# A nanobody against the acyl-carrier protein AcpK

## The starting design

The starting design was a 118-residue nanobody directed at AcpK, a bacterial acyl-carrier protein of polyketide biosynthesis. Every structure and binding outcome described here was computed, not measured.

Target: MKREEILPLIHEAIVEVLPELDGHDFQETDSLDALGANSMDRAEIVMIVLEAMNLEIPLVDTFGPQNLGELARHLADKTAVAR

Starting nanobody: EVQLVESGGGLVQPGGSLRLSCTASGMVSTFLSIGWYRQAPGNQRELAATINFEEIENYADSVKGRFTISRDKNTVYLQMNSLKPEDTAVYYCHLLLLRGRRKTEDYWGQGTQVTVSS

Backbone model:
């Protein structure tokens, strides 16, 4: 999957876990922490995205990105390897 | 099935050091945190140190600066320096997994005795 396809999945997952952000204008420079996600929320958001991508990687392998854009790119790179 | 294998406890003199290890096996791809809780005789089990999947460390105030937690894949280590008699306890490895939306499971090791005595 390309990062452009993953960004909407991330946005949908954020709203599912943090419904108060419905209608929020997400920026690629936003971070999950700054949006109000605690560590449990962040784990749940990423798990939802991985499920939507049908990507079976450890949650710890999603760590590193500092913002939504980097997260989308990181996950896109993981799909290129999983082929 | 998840299994926790602990090692590293023992008897040391005050001021000494020990290093605990815990290896988690099985389906651990969804771990949220792993670390150590401790229980002294007559007390409740309390957090000593944990590290989460984002490598954020959490320490009890009583051990800050003396204990260091680290993780290498599915193995966690607790380096315990400047040990005091008050650190005497059974140390339990604890693993927290995310199993679904707002669903967690936790696993405990059998415990490793640490005794600090002259």
């Amino acid at each position: 999957m390309k990062r452009e396809e993953i960004l909407p999945l991330i946005h949908e997952a954020i709203v599912e876990v943090l419904p108060e952000l419905d209608g929020h204008d997400f920026q690629e420079t936003d971070s999950l922490d700054a949006l109000g996600a605690n560590s449990m929320d962040r784990a749940e958001i990423v798990m939802i995205v991985l499920e939507a991508m049908n990507l079976e990687i450890p949650l710890v392998d999603t760590f590193g990105p500092q913002n939504l854009g980097e997260l989308a790119r990181h996950l896109a790179d993981k799909t290129a390897v999983a082929r | 099935e998840v299994q926790l294998v602990e090692s590293g406890g023992g008897l040391v003199q005050p001021g000494g050091s020990l290093r605990l290890s815990c290896t988690a096996s099985g389906m651990v791809s969804t771990f949220l945190s792993i670390g150590w809780y401790r229980q002294a005789p007559g007390n409740q089990r309390e957090l000593a140190a944990t590290i989460n999947f984002e490598e954020i460390e959490n320490y009890a105030d009583s051990v800050k600066g003396r204990f260091t937690i680290s993780r290498d894949k599915n193995t966690v280590y607790l380096q315990m320096n400047s040990l005091k008699p008050e650190d005497t306890a059974v140390y339990y490895c604890h693993l927290l997994l995310l199993r679904g939306r707002r669903k967690t499971e936790d696993y405990w090791g059998q415990g490793t005795q640490v005794t600090v005595s002259s």

Residues are numbered sequentially along each chain, not by an antibody scheme.

All three binding loops met a largely helical surface. In CDR1, Ser29 lay against the target's Pro58 and formed a backbone hydrogen bond with Leu59, while Phe31 and Leu32 covered target Val60 and Met40. In CDR2, Phe53 rested on the target's Ala43 and Leu59, Glu54 paired with its Arg42, and both Glu54 and Glu55 touched its Phe63. In CDR3, Leu98 sat on target Ala43, Glu44 and Met47, Arg101 formed salt bridges with Glu16 and Glu44, and the backbone of Arg102 hydrogen-bonded to Glu44.

Each round altered the best design so far, called the incumbent.

## Round 1: Thr30→Tyr + Phe53→Trp

Thr30→Tyr + Phe53→Trp tightened the predicted hold on the target. Thr30 had only grazed the target's Leu59, whereas tyrosine packed against both Leu59 and Met47. Trp53 kept the old ring's contacts and added target Arg42. Glu54 gained a hydrogen bond to target Ser39, although Ser29 left Pro58. The larger rings probably covered more nonpolar surface, and both were carried forward.

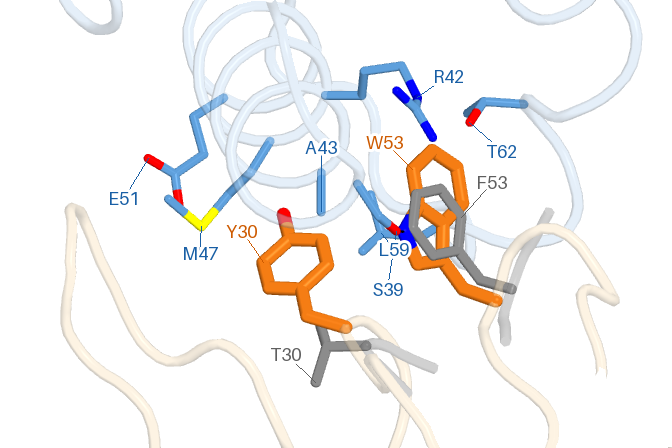
Phe53→Trp and Thr30→Tyr near target Arg42, Met47 and Leu59, with old side chains gray, new ones orange and target residues blue. Each close-up shows one of several predicted models, with close polar atoms joined by dashes; only those that persist from model to model count as bonds in the text.

## Round 2: Ser29→Asn + Leu32→Val + Arg101→Ile

This variant's predicted affinity increased greatly. Asn29 kept the backbone bond and packed on the target's Ile57 and Pro58, while Val32 stayed on Met40. Ile101 gave up arginine's salt bridges and hydrogen bond, but still touched target Glu16 and Val17 and added Ile48. Exposed salt bridges compete with water, so nonpolar packing may have been worth more. Tyr30 also reached target Glu51, and Trp53 bonded to the Ser39 backbone. All three substitutions were kept.

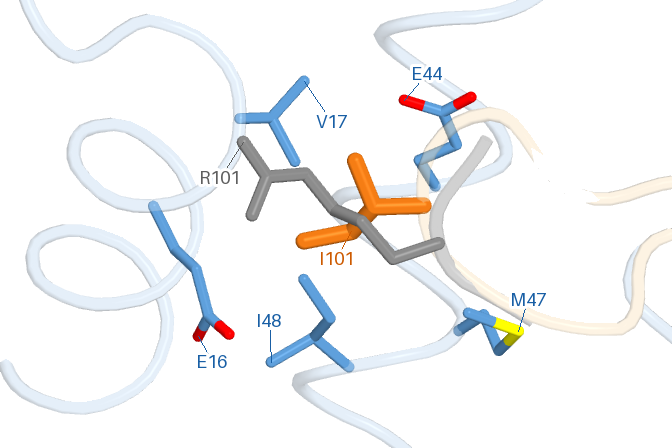
Arg101→Ile beside target Glu16, Val17, Glu44 and Ile48.

## Round 3: Tyr30→Trp + Leu96→Ile

Computed binding was essentially unaltered by Tyr30→Trp + Leu96→Ile. Trp30 remained on the target's Met47 and Leu59, exchanging Glu51 for Leu50. Ile96 lost leucine's marginal contact with target Met40. Either large ring appeared acceptable at position 30, and the incumbent stood.

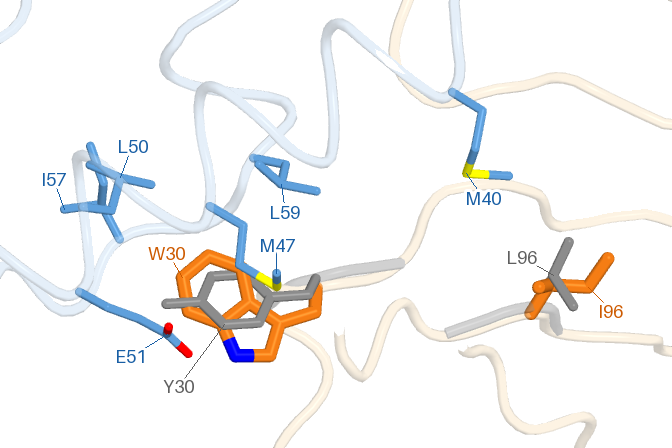
Tyr30→Trp and Leu96→Ile with target Met40, Met47, Leu50, Glu51 and Leu59.

## Round 4: Ile56→Thr + Arg99→Leu

The Ile56→Thr + Arg99→Leu variant was predicted to bind more strongly and became the incumbent. Binder position 56 made no lasting contact before or after, and Leu99, like arginine, only brushed the target's Met47. Thr104 newly packed on target Met40, but the substituted residues' own contacts did not explain the gain.

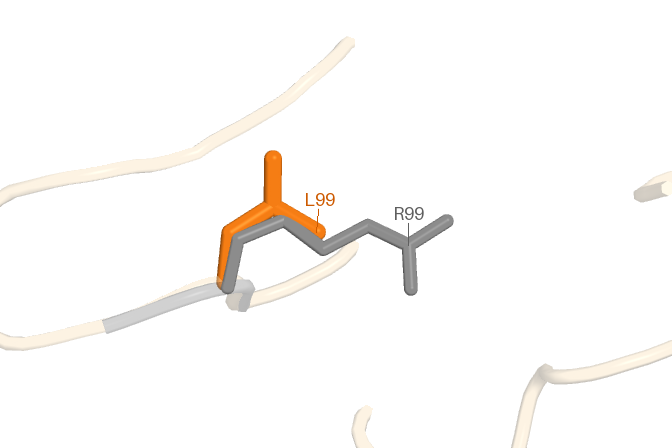
Arg99→Leu, with no target residue near enough to be drawn.

## Round 5: Asn52→Ser + Arg102→Phe

For this pair, binding was expected to be far weaker than the incumbent's. Asn52 had lain at the edge of the target's Ser39, and Arg102 had bonded through its backbone to Glu44. The variant could not be placed reliably on the target, so its contacts were unknown. It was discarded.

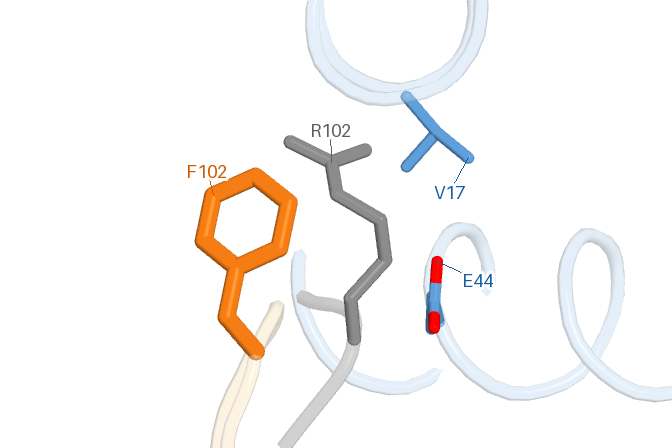
Arg102→Phe near target Val17 and Glu44, with the variant laid onto the earlier design's pose.

## Round 6: Val32→Met + Asn52→Thr + Glu54→Trp + Ile101→Lys

These four substitutions greatly loosened the modelled grip. They replaced the side chains facing the target's Met40, Ser39, Arg42 and Val17, removing a salt bridge and putting a charge where isoleucine had packed. Again no trustworthy binding position emerged, and no single cause could be assigned. The incumbent remained.

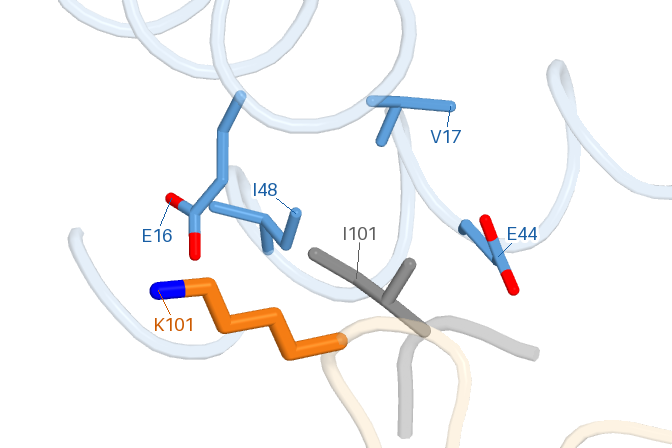
Ile101→Lys with target Glu16, Val17, Glu44 and Ile48.

## Round 7: Asn29→Thr + Tyr30→Phe + Leu98→Val

With these substitutions, the predicted hold was looser. Thr29 preserved the backbone bond but no longer packed on the target's Ile57 and Pro58. Phe30 lost target Glu51 and Leu59, and Val98 lost Ala43 and Glu44, leaving both on Met47 alone. Thr104 also left target Met40. The smaller side chains apparently covered too little, and none was kept.

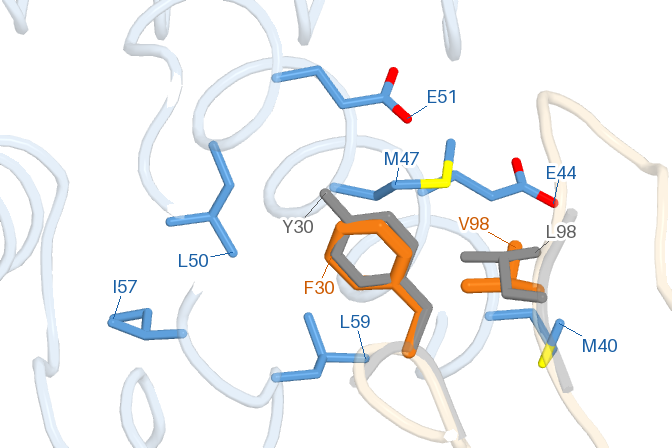
Tyr30→Phe and Leu98→Val around target Glu44, Met47, Glu51 and Leu59.

## Round 8: Leu98→Val + Ile101→Leu

The predicted affinity of the Leu98→Val + Ile101→Leu variant decreased. Val98 touched the target's Met40, Glu44 and Met47 but again missed Ala43. Leu101 retained Val17 while losing Glu16 and Ile48, and Trp53 lost a hydrogen bond to target Ser39. Since all these side chains were hydrophobic, length and branching seemed to matter too. The incumbent stayed.

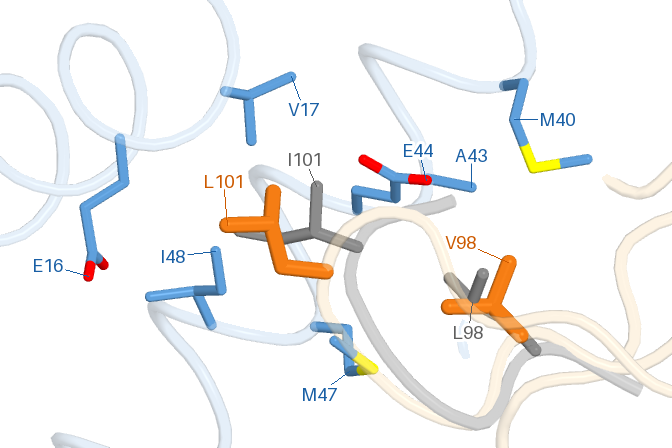
Leu98→Val and Ile101→Leu near target Val17, Ala43, Met47 and Ile48.

## Round 9: Asn29→Glu + Val32→Trp + Glu55→Tyr

Much weaker binding was computed for this combination. Trp32 added the target's Ser39 to its Met40 contact, and Tyr55 reached Phe63, which Glu55 no longer touched. However, Glu29 kept only its backbone bond, Tyr30 lost target Glu51 and Leu59, and Ile101 lost Val17. The added bulk may have displaced the binder, or the new charge may have suited the acidic target poorly. The variant was dropped.

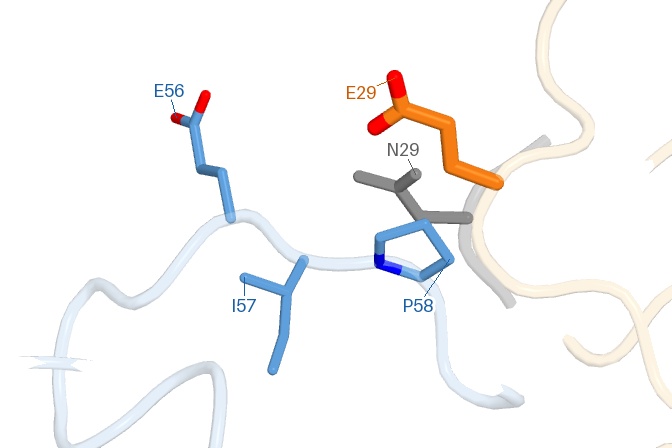
Asn29→Glu beside target Glu56, Ile57 and Pro58.

## Round 10: Phe31→Met + Ile34→Met + Glu55→Gly + Glu57→Thr

In the model, this variant bound more strongly than the incumbent. Met31 only skimmed the target's Leu59 and Val60, where phenylalanine had packed on Val60, and the other three positions had no persistent contact in either design. Trp53 gained packing on target Phe63. Removing two glutamates may have eased repulsion from the acidic target or let CDR2 settle, but the contacts left the cause open. All four were carried forward.

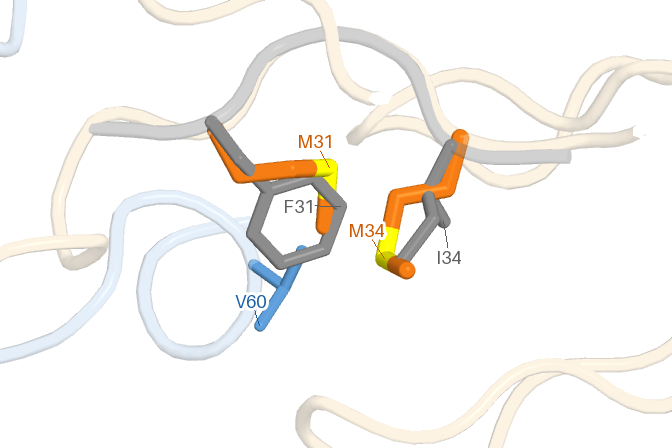
Phe31→Met and Ile34→Met, with target Val60.

## Round 11: Glu54→Trp + Gly100→Trp

For Glu54→Trp + Gly100→Trp, expected binding was far weaker. Trp100 packed on the target's Met47 and Ile48, improving on glycine's faint contacts. Trp54 lay against target Arg42 and Phe63 but lacked glutamate's salt bridge and its hydrogen bond to Ser39. The bonds from the incumbent's Asn52 and Trp53 to Ser39 vanished too. Extra packing apparently could not replace this polar network, and the pair was rejected.

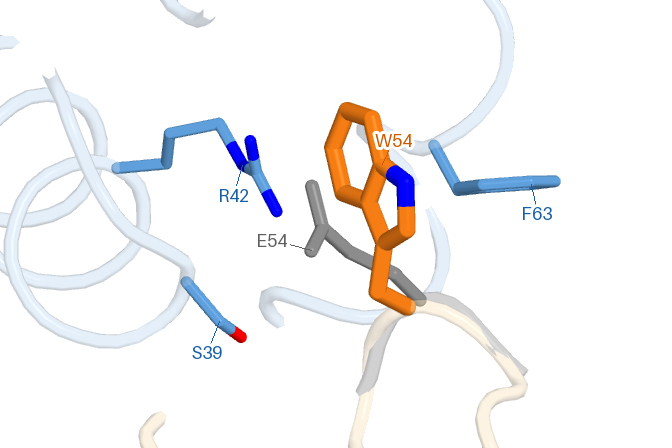
Glu54→Trp with target Ser39, Arg42 and Phe63.

## Round 12: Asn29→His + Trp53→Tyr + Glu54→Pro + Ile101→Thr

These substitutions loosened the predicted grip sharply. His29 exchanged the target's Ile57 for Glu56. Tyr53 hydrogen-bonded to target Thr62 but lost Phe63, while Pro54 touched Phe63 alone. The Arg42 salt bridge disappeared, as did CDR2's bonds to Ser39, and Thr101 made only glancing contacts where isoleucine had packed. Damage at both ends of the interface probably contributed, and the incumbent stood.

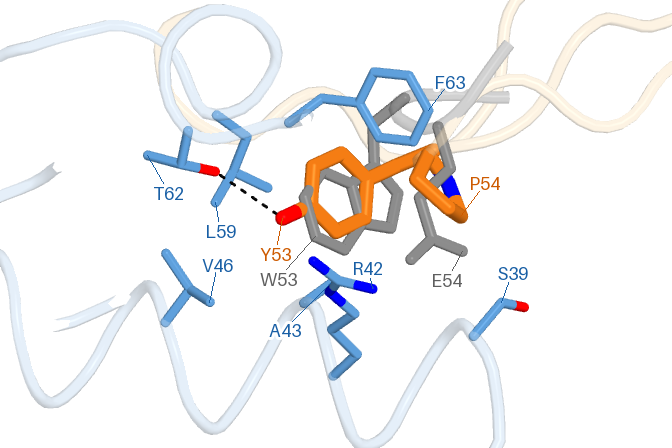
Trp53→Tyr and Glu54→Pro near target Ser39, Arg42, Thr62 and Phe63.

## Round 13: Tyr30→Glu + Leu96→Phe

Tyr30→Glu + Leu96→Phe made the computed hold much looser. Tyrosine had covered the target's Met47 and Glu51, but glutamate settled on neither, plausibly because it suited neither a nonpolar nor an acidic neighbor. Phe96 packed on target Met40, yet Val32 lost that contact and Trp53 lost its bonds to Ser39. Neither substitution was kept.

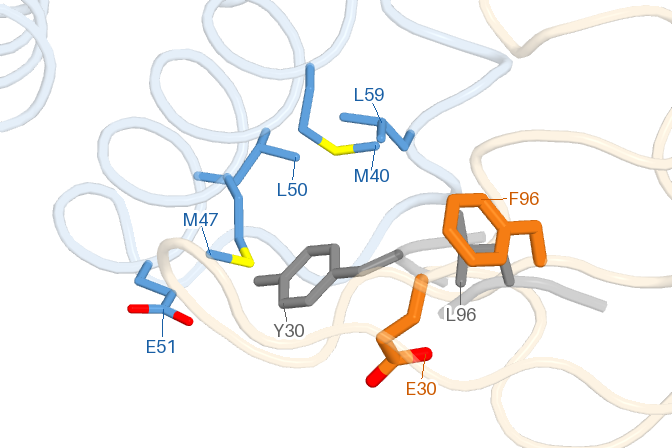
Tyr30→Glu and Leu96→Phe with target Met40, Met47 and Glu51.

## Round 14: Arg102→Phe + Thr104→Val

This variant's modelled affinity decreased. Phe102 kept the backbone bond and packed on the target's Val17 and Glu44, but forfeited the salt bridge that Arg102 now made with Glu44. Val104 stayed on target Met40, while Trp53 lost Phe63. The lost charge pairing was a plausible cause. The milder outcome than in round 5 hinted that Asn52→Ser had done harm there, although the backgrounds differed. The incumbent remained.

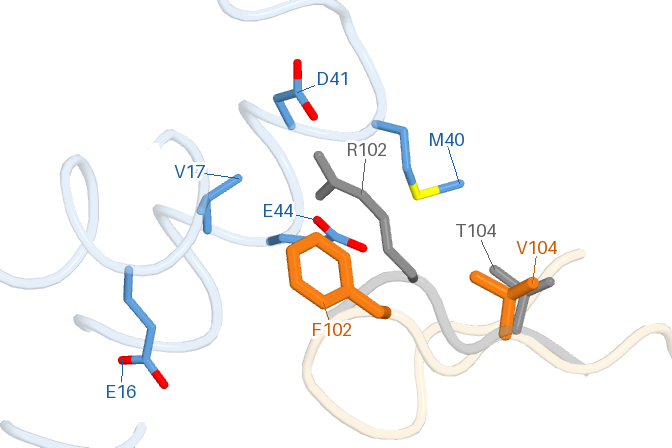
Arg102→Phe and Thr104→Val near target Val17, Met40 and Glu44.

## Round 15: Leu96→Phe + Gly100→Tyr

Weaker binding was computed for Leu96→Phe + Gly100→Tyr. Phe96 again made firmer contact with the target's Met40, while Tyr100, like glycine, merely grazed Met47. The contacts did not account for the decline, though the loop may have needed glycine's flexibility. The pair was set aside.

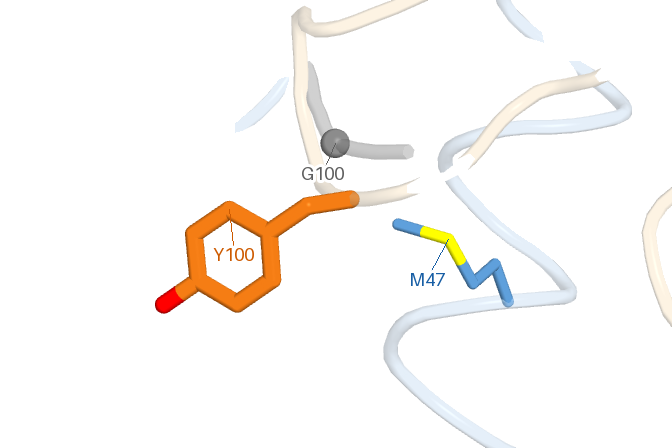
Gly100→Tyr beside target Met47.

## Round 16: Leu96→Phe + Leu98→Gln + Thr104→Tyr

This variant was predicted to bind far less strongly than the incumbent. Polar Gln98 kept the target's Glu44 and Met47 but lost Ala43. Phe96 and Tyr104 both packed on target Met40, possibly crowding out Val32, which lost its contact there. Trp53 also lost target Phe63 and a bond to Ser39. The variant was not adopted.

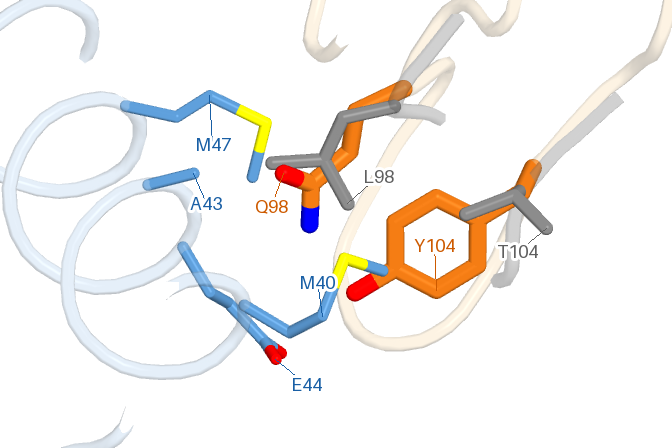
Leu98→Gln and Thr104→Tyr with target Met40, Ala43, Glu44 and Met47.

## The final design

The best design was that of round 10, which included the substitutions from rounds 1, 2 and 4. It had a confidently modelled interface and was predicted to bind far more strongly than the starting nanobody.

Final nanobody: EVQLVESGGGLVQPGGSLRLSCTASGMVNYMVSMGWYRQAPGNQRELAATINWEGTTNYADSVKGRFTISRDKNTVYLQMNSLKPEDTAVYYCHLLLLLGIRKTEDYWGQGTQVTVSS

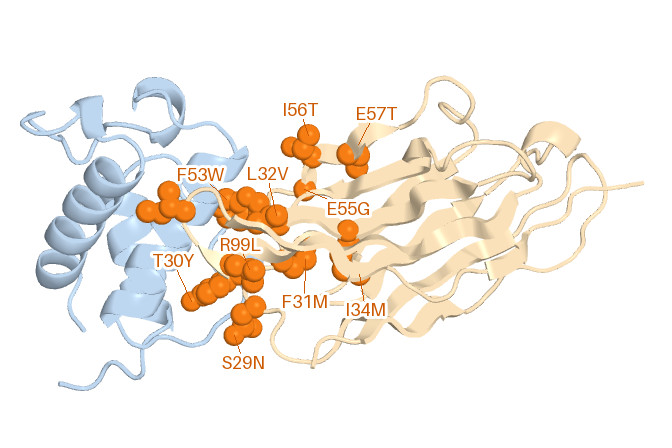
The final complex, with the target pale blue, the binder pale orange and side chains that differ from the start as orange spheres.

## What the predictions favor against AcpK

Because substitutions always came in groups, preferences at individual positions are inferences. The predictions favored a polar anchor in CDR2: Asn52, Trp53 and Glu54 all hydrogen-bonded to the target's Ser39, with Glu54 pairing with Arg42 and the Trp53 ring covering Ala43, Leu59 and Phe63. Every variant that replaced Asn52 or Glu54 fared far worse.

Around this anchor, they favored closely fitted packing. In CDR1, that meant Asn29 against the target's Ile57 and Pro58, tyrosine or tryptophan at position 30 over Met47, and compact Val32 on Met40. In CDR3, it meant Leu98 reaching target Ala43, Ile101 spanning Val17 and Ile48, positively charged Arg102 beside Glu44, and small Thr104 on Met40.

The predictions disfavored variants with glutamate at binder positions 29 or 30, a shorter or polar residue at 98, or aromatic bulk at 32, 96, 100, 102 or 104. New contacts from large rings did not compensate when established packing or the bonds to the target's Ser39 were lost.